User: What is the target, and where does the nanobody sit on it?

Reply: It is a putative gamma-glutamylcyclotransferase from Cellvibrionales. The site spans loops, helices and a little strand, mixing acidic side chains with aromatic and other hydrophobic ones. All structures and outcomes here are computed predictions, untested by experiment.

User: Here are the sequences, each numbered sequentially rather than by an antibody scheme.

Target: MQAIFLYGSLMDTEIRRHVFADTVSPGQVRPAVARDHRTLTYPGETFPILVPQPGGLVQGEVLLSPNSEALARMAFYEGDEYGMAALNIELENGQQLTAHYNQASNEELPVTEPWCFHQWQRSERDTLVEMCRQYMHRCWGKMSVLEADAVWQELQSLRA

Starting nanobody: QVQLQESGGGLVQAGGSLRLSCTTSGLTSSIVAFSWFRQAPGEEREFVGAIYRSSGATDYADSVKGRFTISRDNAKNTFYLQMNSLKTEDTAVYYCAAVERPGLGPGSSRYYWGQGTQVTVSS

Modelled complex:
């Protein structure tokens, strides 16, 4: 059984619904904790990076048993340039399992702020929900990720 | 610091061929791909194609598939757009770009652009 640890915007149910459409049911996503890790705000940006940190804790979610289309949609939306890494997670019932997470750039980073999902939801998500809807609708299954980036830039400029 | 410079544009007859070059410098580890775009007067910039930095995989807009090819020469820090079977509708300013994606999702993308080179296809 494949398990994907979610620690960023895909924890937002509306963004997740636009990315996955009907390929992921509500019961496939569960609260999950990753110990000895933390999320940090990427310097100068609003998105997180997941890093090892002894004693750290990340309250995230796990996507259980995604099918091949769900995985392809996730890779299209998030990119896959830095690959997946494994970590141990704990479900609400105490069950432990190995999950994988999609990595961001893993450069040596200066000290940066912790990333908080609920704070991000209050300040950033509303802008992204409609853009995510249009992006997936116009681009998924129709063009490459790099071609789709141009559509994202267009959508962003229209909102300015 | 990331810098790109196109060359090789010019006038060519329909059905002809032309090769554009893009010389790069100052690349960061977050640069993941190299891309070509084009822009005709009064139109928005249009994706032409891309080559991924690590895999060398290529992808192309439908309008150019089978006619255009992207390649790289890492020793020269240069990537190319070979354009064959040119049509008058291929007339545009062509831009090369380096694509940086440090994070997850399309909102993390940043583009570094060259200044552009004119390609004119006459009938």
């Amino acid at each position: 059984m494949q398990a994907i640890f979610l620690y960023g915007s895909l924890m937002d149910t509306e963004i997740r619904r636009h990315v996955f459409a009907d390929t992921v049911s509500p019961g496939q996503v569960r609260p999950a904790v990753a110990r000895d890790h933390r999320t940090l705000t990427y310097p100068g940006e609003t998105f997180p990076i997941l890093v090892p940190q002894p004693g750290g804790l990340v309250q995230g979610e796990v996507l259980l048993s995604p099918n091949s289309e769900a995985l392809a949609r996730m890779a299209f939306y998030e990119g896959d340039e830095y690959g997946m890494a494994a970590l141990n997670i704990e479900l609400e019932n105490g069950q432990q399992l190995t999950a994988h997470y999609n990595q961001a750039s893993n450069e040596e980073l200066p000290v940066t702020e912790p990333w908080c999902f609920h704070q991000w939801q209050r300040s950033e998500r509303d802008t992204l929900v409609e853009m995510c809807r249009q992006y997936m609708h116009r681009c998924w299954g129709k063009m490459s990720v790099l071609e789709a980036d141009a559509v994202w830039q267009e959508l962003q400029s229209l909102r300015a | 610091q990331v810098q790109l410079q196109e060359s090789g544009g010019g006038l060519v007859q329909a059905g002809g061929s032309l090769r554009l070059s893009c010389t790069t410098s100052g690349l960061t580890s977050s640069i993941v791909a190299f891309s070509w775009f084009r822009q005709a007067p009064g139109e928005e910039r249009e994706f032409v194609g891309a080559i991924y930095r690590s895999s060398g995989a290529t992808d192309y807009a439908d309008s150019v598939k089978g006619r255009f090819t992207i390649s790289r020469d890492n020793a020269k820090n240069t990537f190319y757009l070979q354009m064959n079977s040119l049509k008058t509708e291929d007339t545009a300013v062509y831009y090369c770009a380096a694509v940086e994606r440090p994070g997850l999702g399309p909102g993390s993308s940043r583009y570094y652009w060259g200044q552009g080179t004119q390609v004119t296809v006459s009938s």

What does P102L/G107E do in the nanobody's CDR3?

Reply: Pro102 rests on target Tyr42 and shares a backbone hydrogen bond with target Ser105, while Gly107 grazes target Trp152. Computed binding goes up, making this candidate the current lead. Leu102 hydrogen-bonds to target Tyr42 through its backbone, both new side chains reach target Phe47, and Glu107 also lies against target Leu128 and Trp152. Covering more hydrophobic surface probably helps.

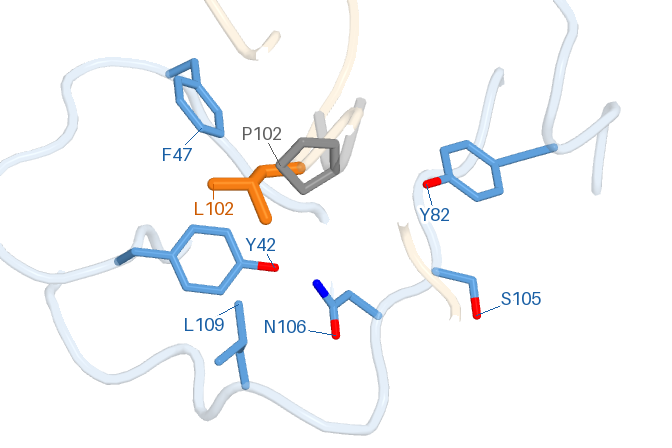
P102L beside target Tyr42 and Phe47, with the old side chain gray, the new one orange and target residues blue. Throughout, dashed lines are the polar contacts of just the one model drawn; the description keeps to bonds found in a majority of the models.

User: What about S30T/G103K/L104V?

Reply: Ser30 in CDR1 hydrogen-bonds to target Asn106, Gly103 skims target Phe47 and Ile49, and Leu104 contacts target Tyr7, Glu78 and Asn102. This is expected to be a much weaker binder. Thr30 loses the hydrogen bond, Val104 leaves target Tyr7, and Lys103 presses on target Phe47, Ile49 and Ala104, possibly an unwelcome place for a charge.

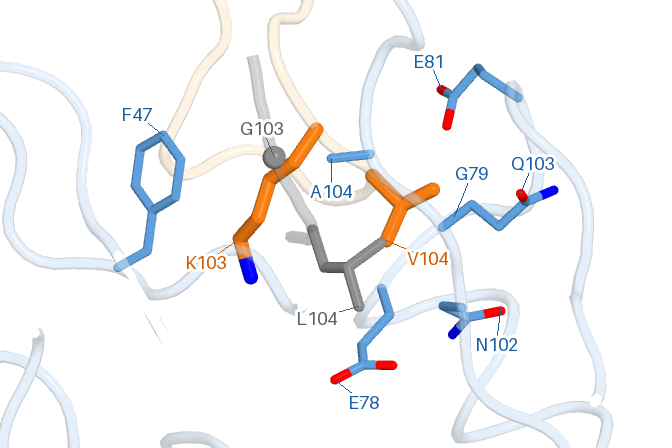
L104V/G103K near target Phe47, Glu78 and Asn102.

User: And Y52R/S54R/L104S?

Reply: In CDR2, Tyr52 lies on target Glu81 and Leu146, and Ser54 has no steady partner; Leu104 still sits by target Tyr7, Glu78 and Asn102. The candidate is predicted to bind more tightly and becomes the current lead. Arg52 forms a salt bridge with target Asp80, Arg54 brushes target Glu81, and Ser104 hydrogen-bonds to target Asn102. Positive charge plausibly suits this acidic loop, though no swap is isolated.

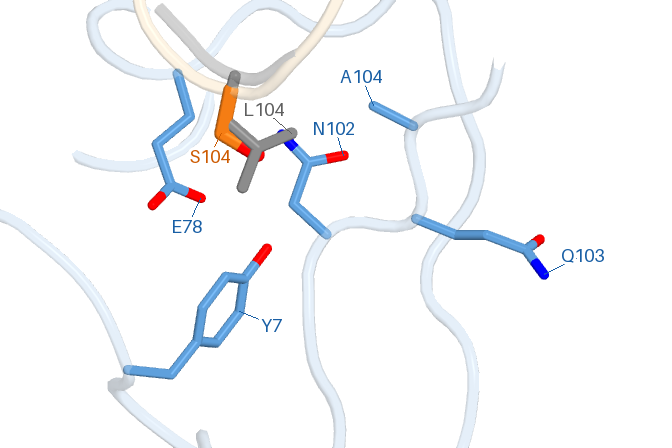
L104S among target Tyr7, Glu78 and Asn102.

User: How does S30T/G105L fare?

Reply: Ser30 bonds to target Asn106, and Gly105 pairs backbone to backbone with target Glu78. Computed binding goes down sharply. Both hydrogen bonds vanish, with Thr30 now against target Glu108 and Leu105 against target Tyr77 and Glu78. The loop may need glycine to approach so closely.

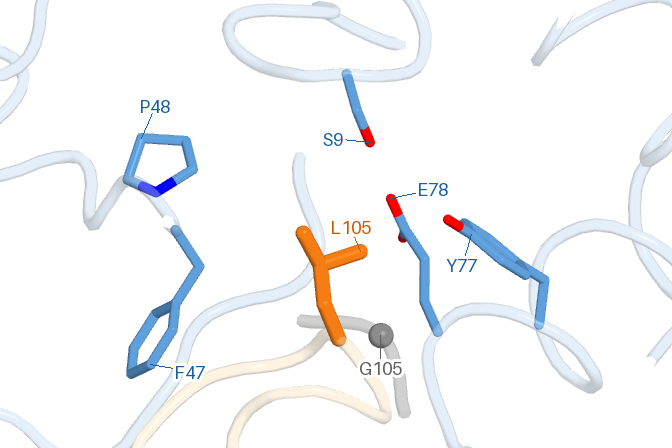
G105L beside target Tyr77 and Glu78.

User: What happens with R54L/L102I?

Reply: Arg54 lightly touches target Glu81 and Tyr82, while Leu102 sits on target Tyr42 and Phe47. The pair is predicted to be harmless, with no real gain, so the lead stays. Leu54 finds no steady partner; Ile102 keeps leucine's contacts and adds target Leu109. Arg54 therefore seems dispensable.

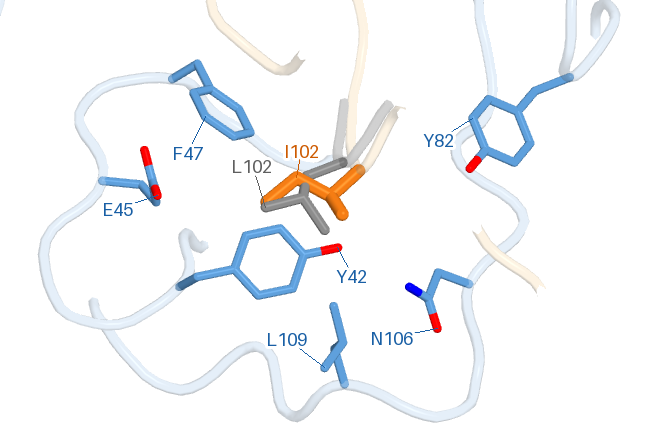
L102I near target Tyr42, Phe47 and Leu109.

User: And A50W/L102F?

Reply: Ala50 rests on target Leu146, and Leu102 on target Tyr42 and Phe47. These swaps are predicted to be very harmful. No reliable pose emerges, so crowding by either ring is only a guess.

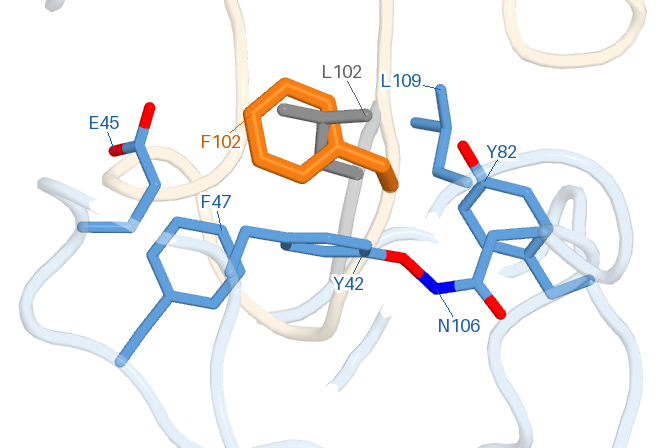
L102F with target Tyr42 and Phe47.

User: What does D59Q/S104Q do?

Reply: Asp59 hydrogen-bonds to target Ser144, and Ser104 to target Asn102. The candidate is predicted to bind more weakly. Gln59 keeps its bond but packs less, while Gln104 bonds to target Tyr7 and the backbone of target Asn102. These contacts don't readily explain the decline.

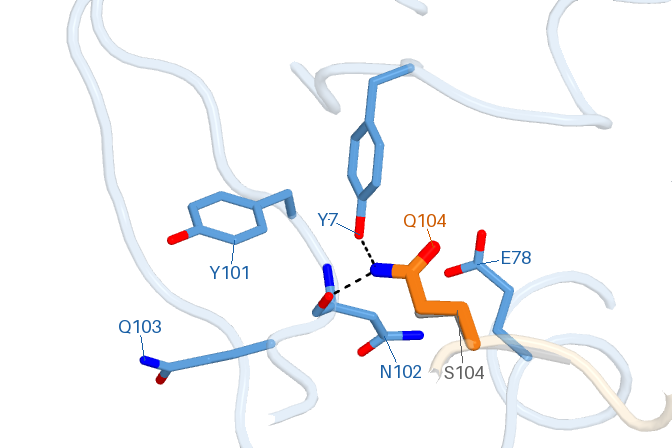
S104Q among target Tyr7, Glu78 and Asn102.

User: How about V32T/R110L?

Reply: Val32 nestles against target Glu81 and Tyr82, and Arg110 makes a salt bridge with target Glu45. Computed binding goes down steeply. Thr32 and Leu110 make only glancing contact, so lost packing and lost charge pairing may both contribute.

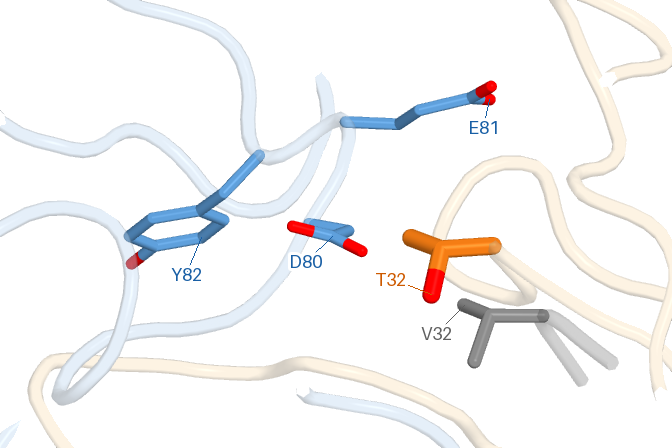
V32T beside target Asp80, Glu81 and Tyr82.

User: What of S30V/G103E/E107S?

Reply: Ser30 bonds to target Asn106, Gly103 skims target Phe47 and Ile49, and Glu107 covers target Phe47, Leu128 and Trp152. The result is expected to be a far weaker binder. Val30 trades its bond for contact with target Leu109, Glu103 sets a charge against hydrophobic residues, and Ser107 hardly reaches its neighbors. Any of these could be costly.

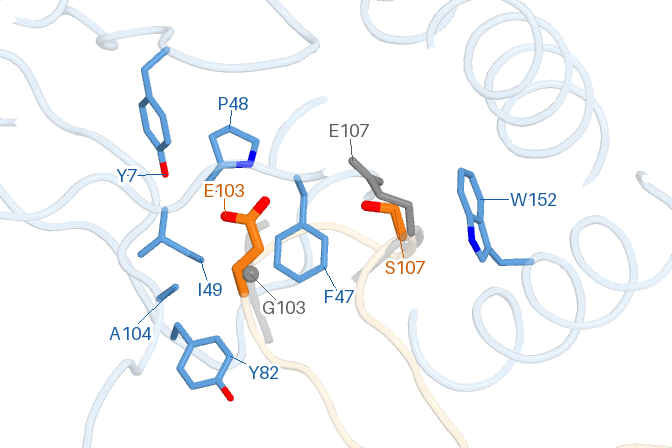
G103E/E107S near target Phe47, Ile49 and Trp152.

User: And S29R/D59S?

Reply: Ser29 hydrogen-bonds to target Glu107 and Glu108, and Asp59 to target Ser144. Computed binding is about unchanged, and the lead stands. Arg29 only brushes the target loop, while Ser59 keeps its bond and adds target Leu146. Ser29's bonds appear expendable, unless the swaps offset each other.

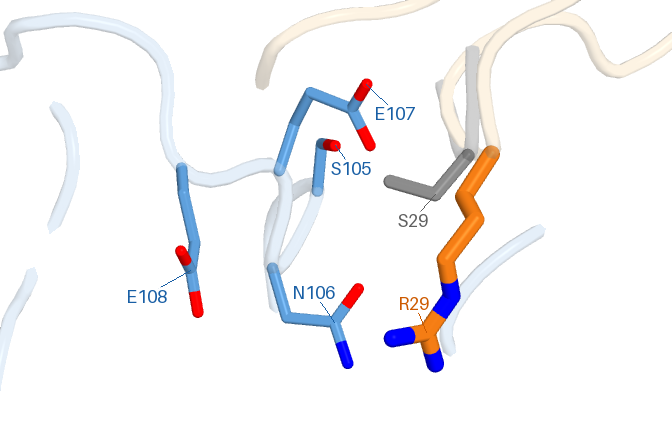
S29R by target Asn106, Glu107 and Glu108.

User: What about S29T/R110W?

Reply: Ser29 holds those same two glutamates, and Arg110 pairs with target Glu45. The combination is predicted to be harmful. Thr29 bonds only to target Glu107, and Trp110 has no steady contact. Since the previous candidate tolerates losing Ser29, the missing salt bridge is the likelier cause.

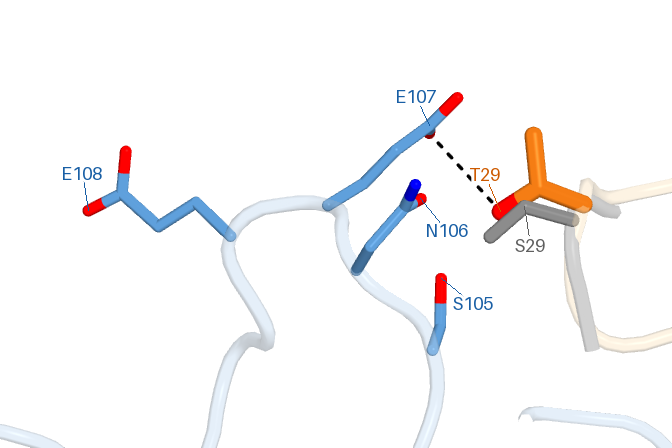
S29T by target Glu107 and Glu108.

User: How does S30F/G103W/E107L do?

Reply: Ser30 bonds to target Asn106, Gly103 makes only faint contacts, and Glu107 lies across target Phe47, Leu128 and Trp152. The candidate is predicted to bind much more weakly. Leu107 preserves that packing, but Phe30 loses the bond. Trp103 pushes against target Tyr7, Phe47 and Asn102, and Ser104's bond to the last disappears, suggesting that bulk disturbs the loop.

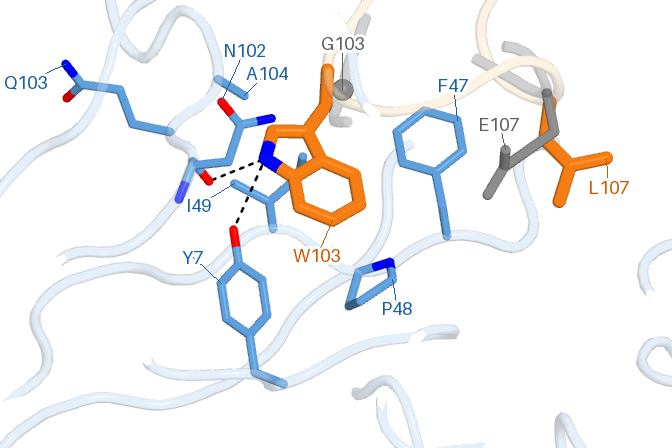
G103W/E107L near target Tyr7, Phe47 and Asn102.

User: And T28I/S108R/Y111I?

Reply: Thr28 touches target Glu108, Ser108 target Phe47, and Tyr111 target Asp149 and Gln153. Computed binding goes down a long way. Ile28 loses contact, while Arg108 and Ile111 keep their neighbors and Ile111 adds target Ala150. The hydrogen bonds from the nanobody's Ser30 and Ser104 also go, perhaps reflecting shifted loops.

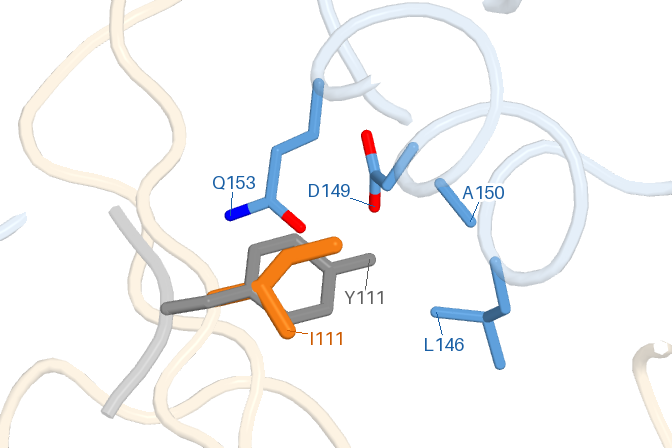
Y111I beside target Asp149, Ala150 and Gln153.

User: What does D59S/S109G do?

Reply: Asp59 bonds to target Ser144, and Ser109 grazes target Asp149 and Gln153. These swaps are predicted to be harmless, and the lead is kept. Ser59 retains the bond, and Gly109's backbone bonds to target Gln153. Position 59 apparently needs no negative charge.

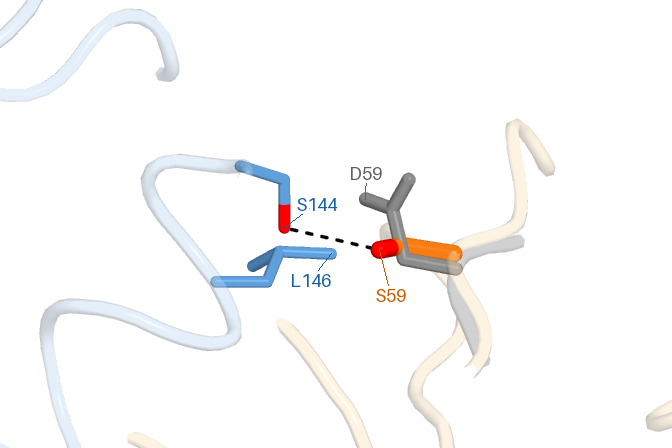
D59S near target Ser144 and Leu146.

User: How about T28K/A33L/E107Y?

Reply: Thr28 meets target Glu108, Ala33 skims target Leu146, and Glu107 covers target Phe47, Leu128 and Trp152. This is expected to be a considerably weaker binder. Leu33 settles on target Leu146, and Tyr107 adds hydrogen bonds to target Thr46 and Trp120. However, Lys28 leaves its partner and the nanobody's Ser30 and Ser104 lose their bonds, so the added bulk may displace the loops.

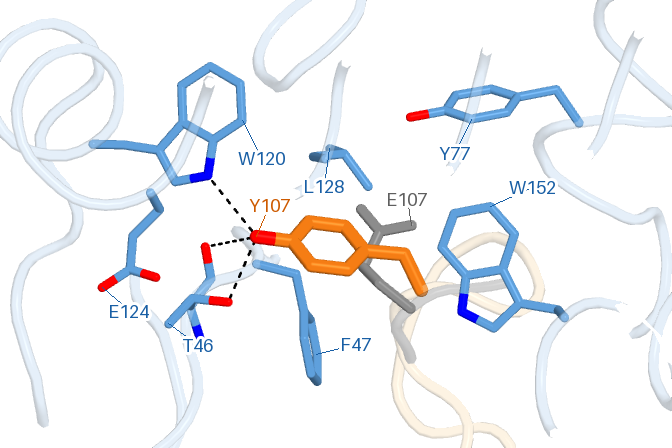
E107Y among target Thr46, Phe47, Trp120 and Trp152.

User: And V32I/E100D?

Reply: Val32 sits against target Glu81 and Tyr82, and Glu100 just reaches target Asn106. The pair is predicted to be helpful, giving a new current lead. Both keep the same neighbors, while the nanobody's Arg52 gains a salt bridge to target Glu81 and its Tyr111 a hydrogen bond to target Asp149. Those also appear in candidates predicted to be weaker, so they cannot be the whole explanation; isoleucine may simply fit more snugly.

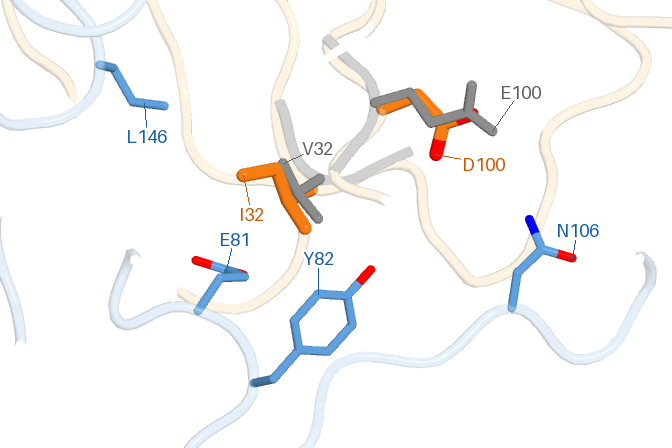
V32I/E100D near target Glu81, Tyr82 and Asn106.

User: What happens with R52K/R110N/Y111Q?

Reply: Arg52 pairs with target Asp80 and Glu81, Arg110 with target Glu45, and Tyr111 bonds to target Asp149. Computed binding goes down drastically. The complex has no dependable pose, perhaps because three polar anchors change at once.

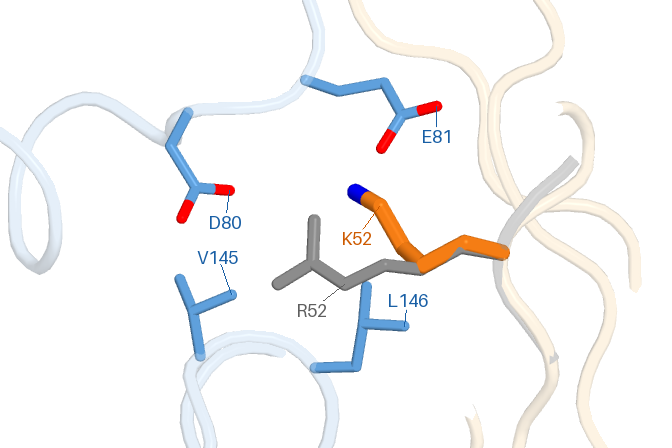
R52K laid onto the lead's pose, near target Asp80 and Glu81.

User: And T28N/A50I/G103L?

Reply: Thr28 contacts target Glu108, Ala50 rests on target Leu146, and Gly103 skims target Phe47 and Ile49. The candidate is predicted to bind far more weakly. It docks differently, with Asn28 grazing target Leu146 and neither Ile50 nor Leu103 in steady contact. The original pose may lack room for those two larger side chains.

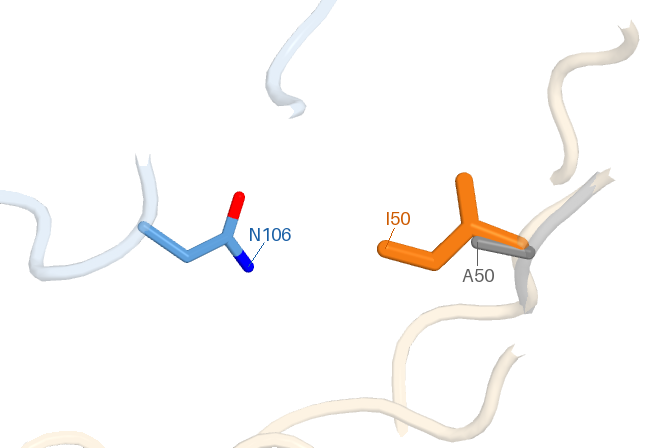
A50I with target Asn106, the lead laid onto this candidate's pose.

User: Which design comes out best overall?

Reply: The current lead, carrying V32I/Y52R/S54R/E100D/P102L/L104S/G107E. It is expected to be a much stronger binder than the start, with a confidently modelled interface.

Its sequence: QVQLQESGGGLVQAGGSLRLSCTTSGLTSSIIAFSWFRQAPGEEREFVGAIRRRSGATDYADSVKGRFTISRDNAKNTFYLQMNSLKTEDTAVYYCAAVDRLGSGPESSRYYWGQGTQVTVSS

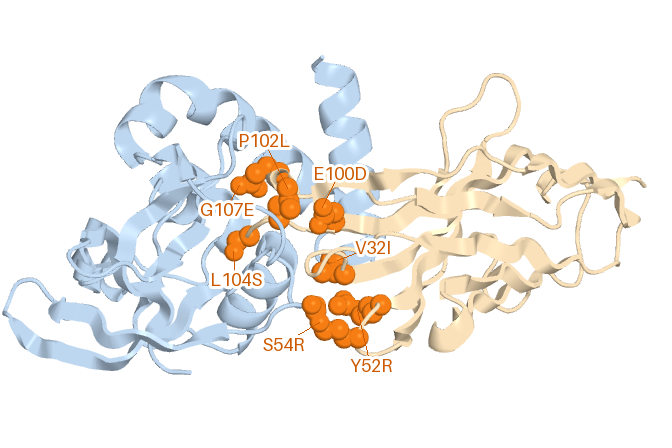
The whole final complex, target pale blue and nanobody pale orange, with side chains that differ from the start as orange spheres.

User: So what does this target want from a binder?

Reply: The predictions favor positive charges facing its acidic residues: the nanobody's Arg52 at target Asp80 and Glu81, Arg101 at target Asp149, and Arg110 at target Glu45. They favor moderate hydrophobic side chains, with leucine or isoleucine at 102 against target Tyr42 and Phe47, and isoleucine at 32 against target Tyr82. The nanobody's Pro106 and Glu107 cover the patch around target Trp152, and its serines at 30 and 104 bond to target Asn106 and Asn102. Nanobody positions 29, 54, 59 and 109 look more forgiving.

They disfavor enlarging the nanobody's Ala50, Gly103 or Gly105, or replacing its Ser30, Glu107 or Arg110. Because swaps always come in groups, each single-position preference is an inference, but extra contacts from bulkier side chains repeatedly fail to raise computed binding.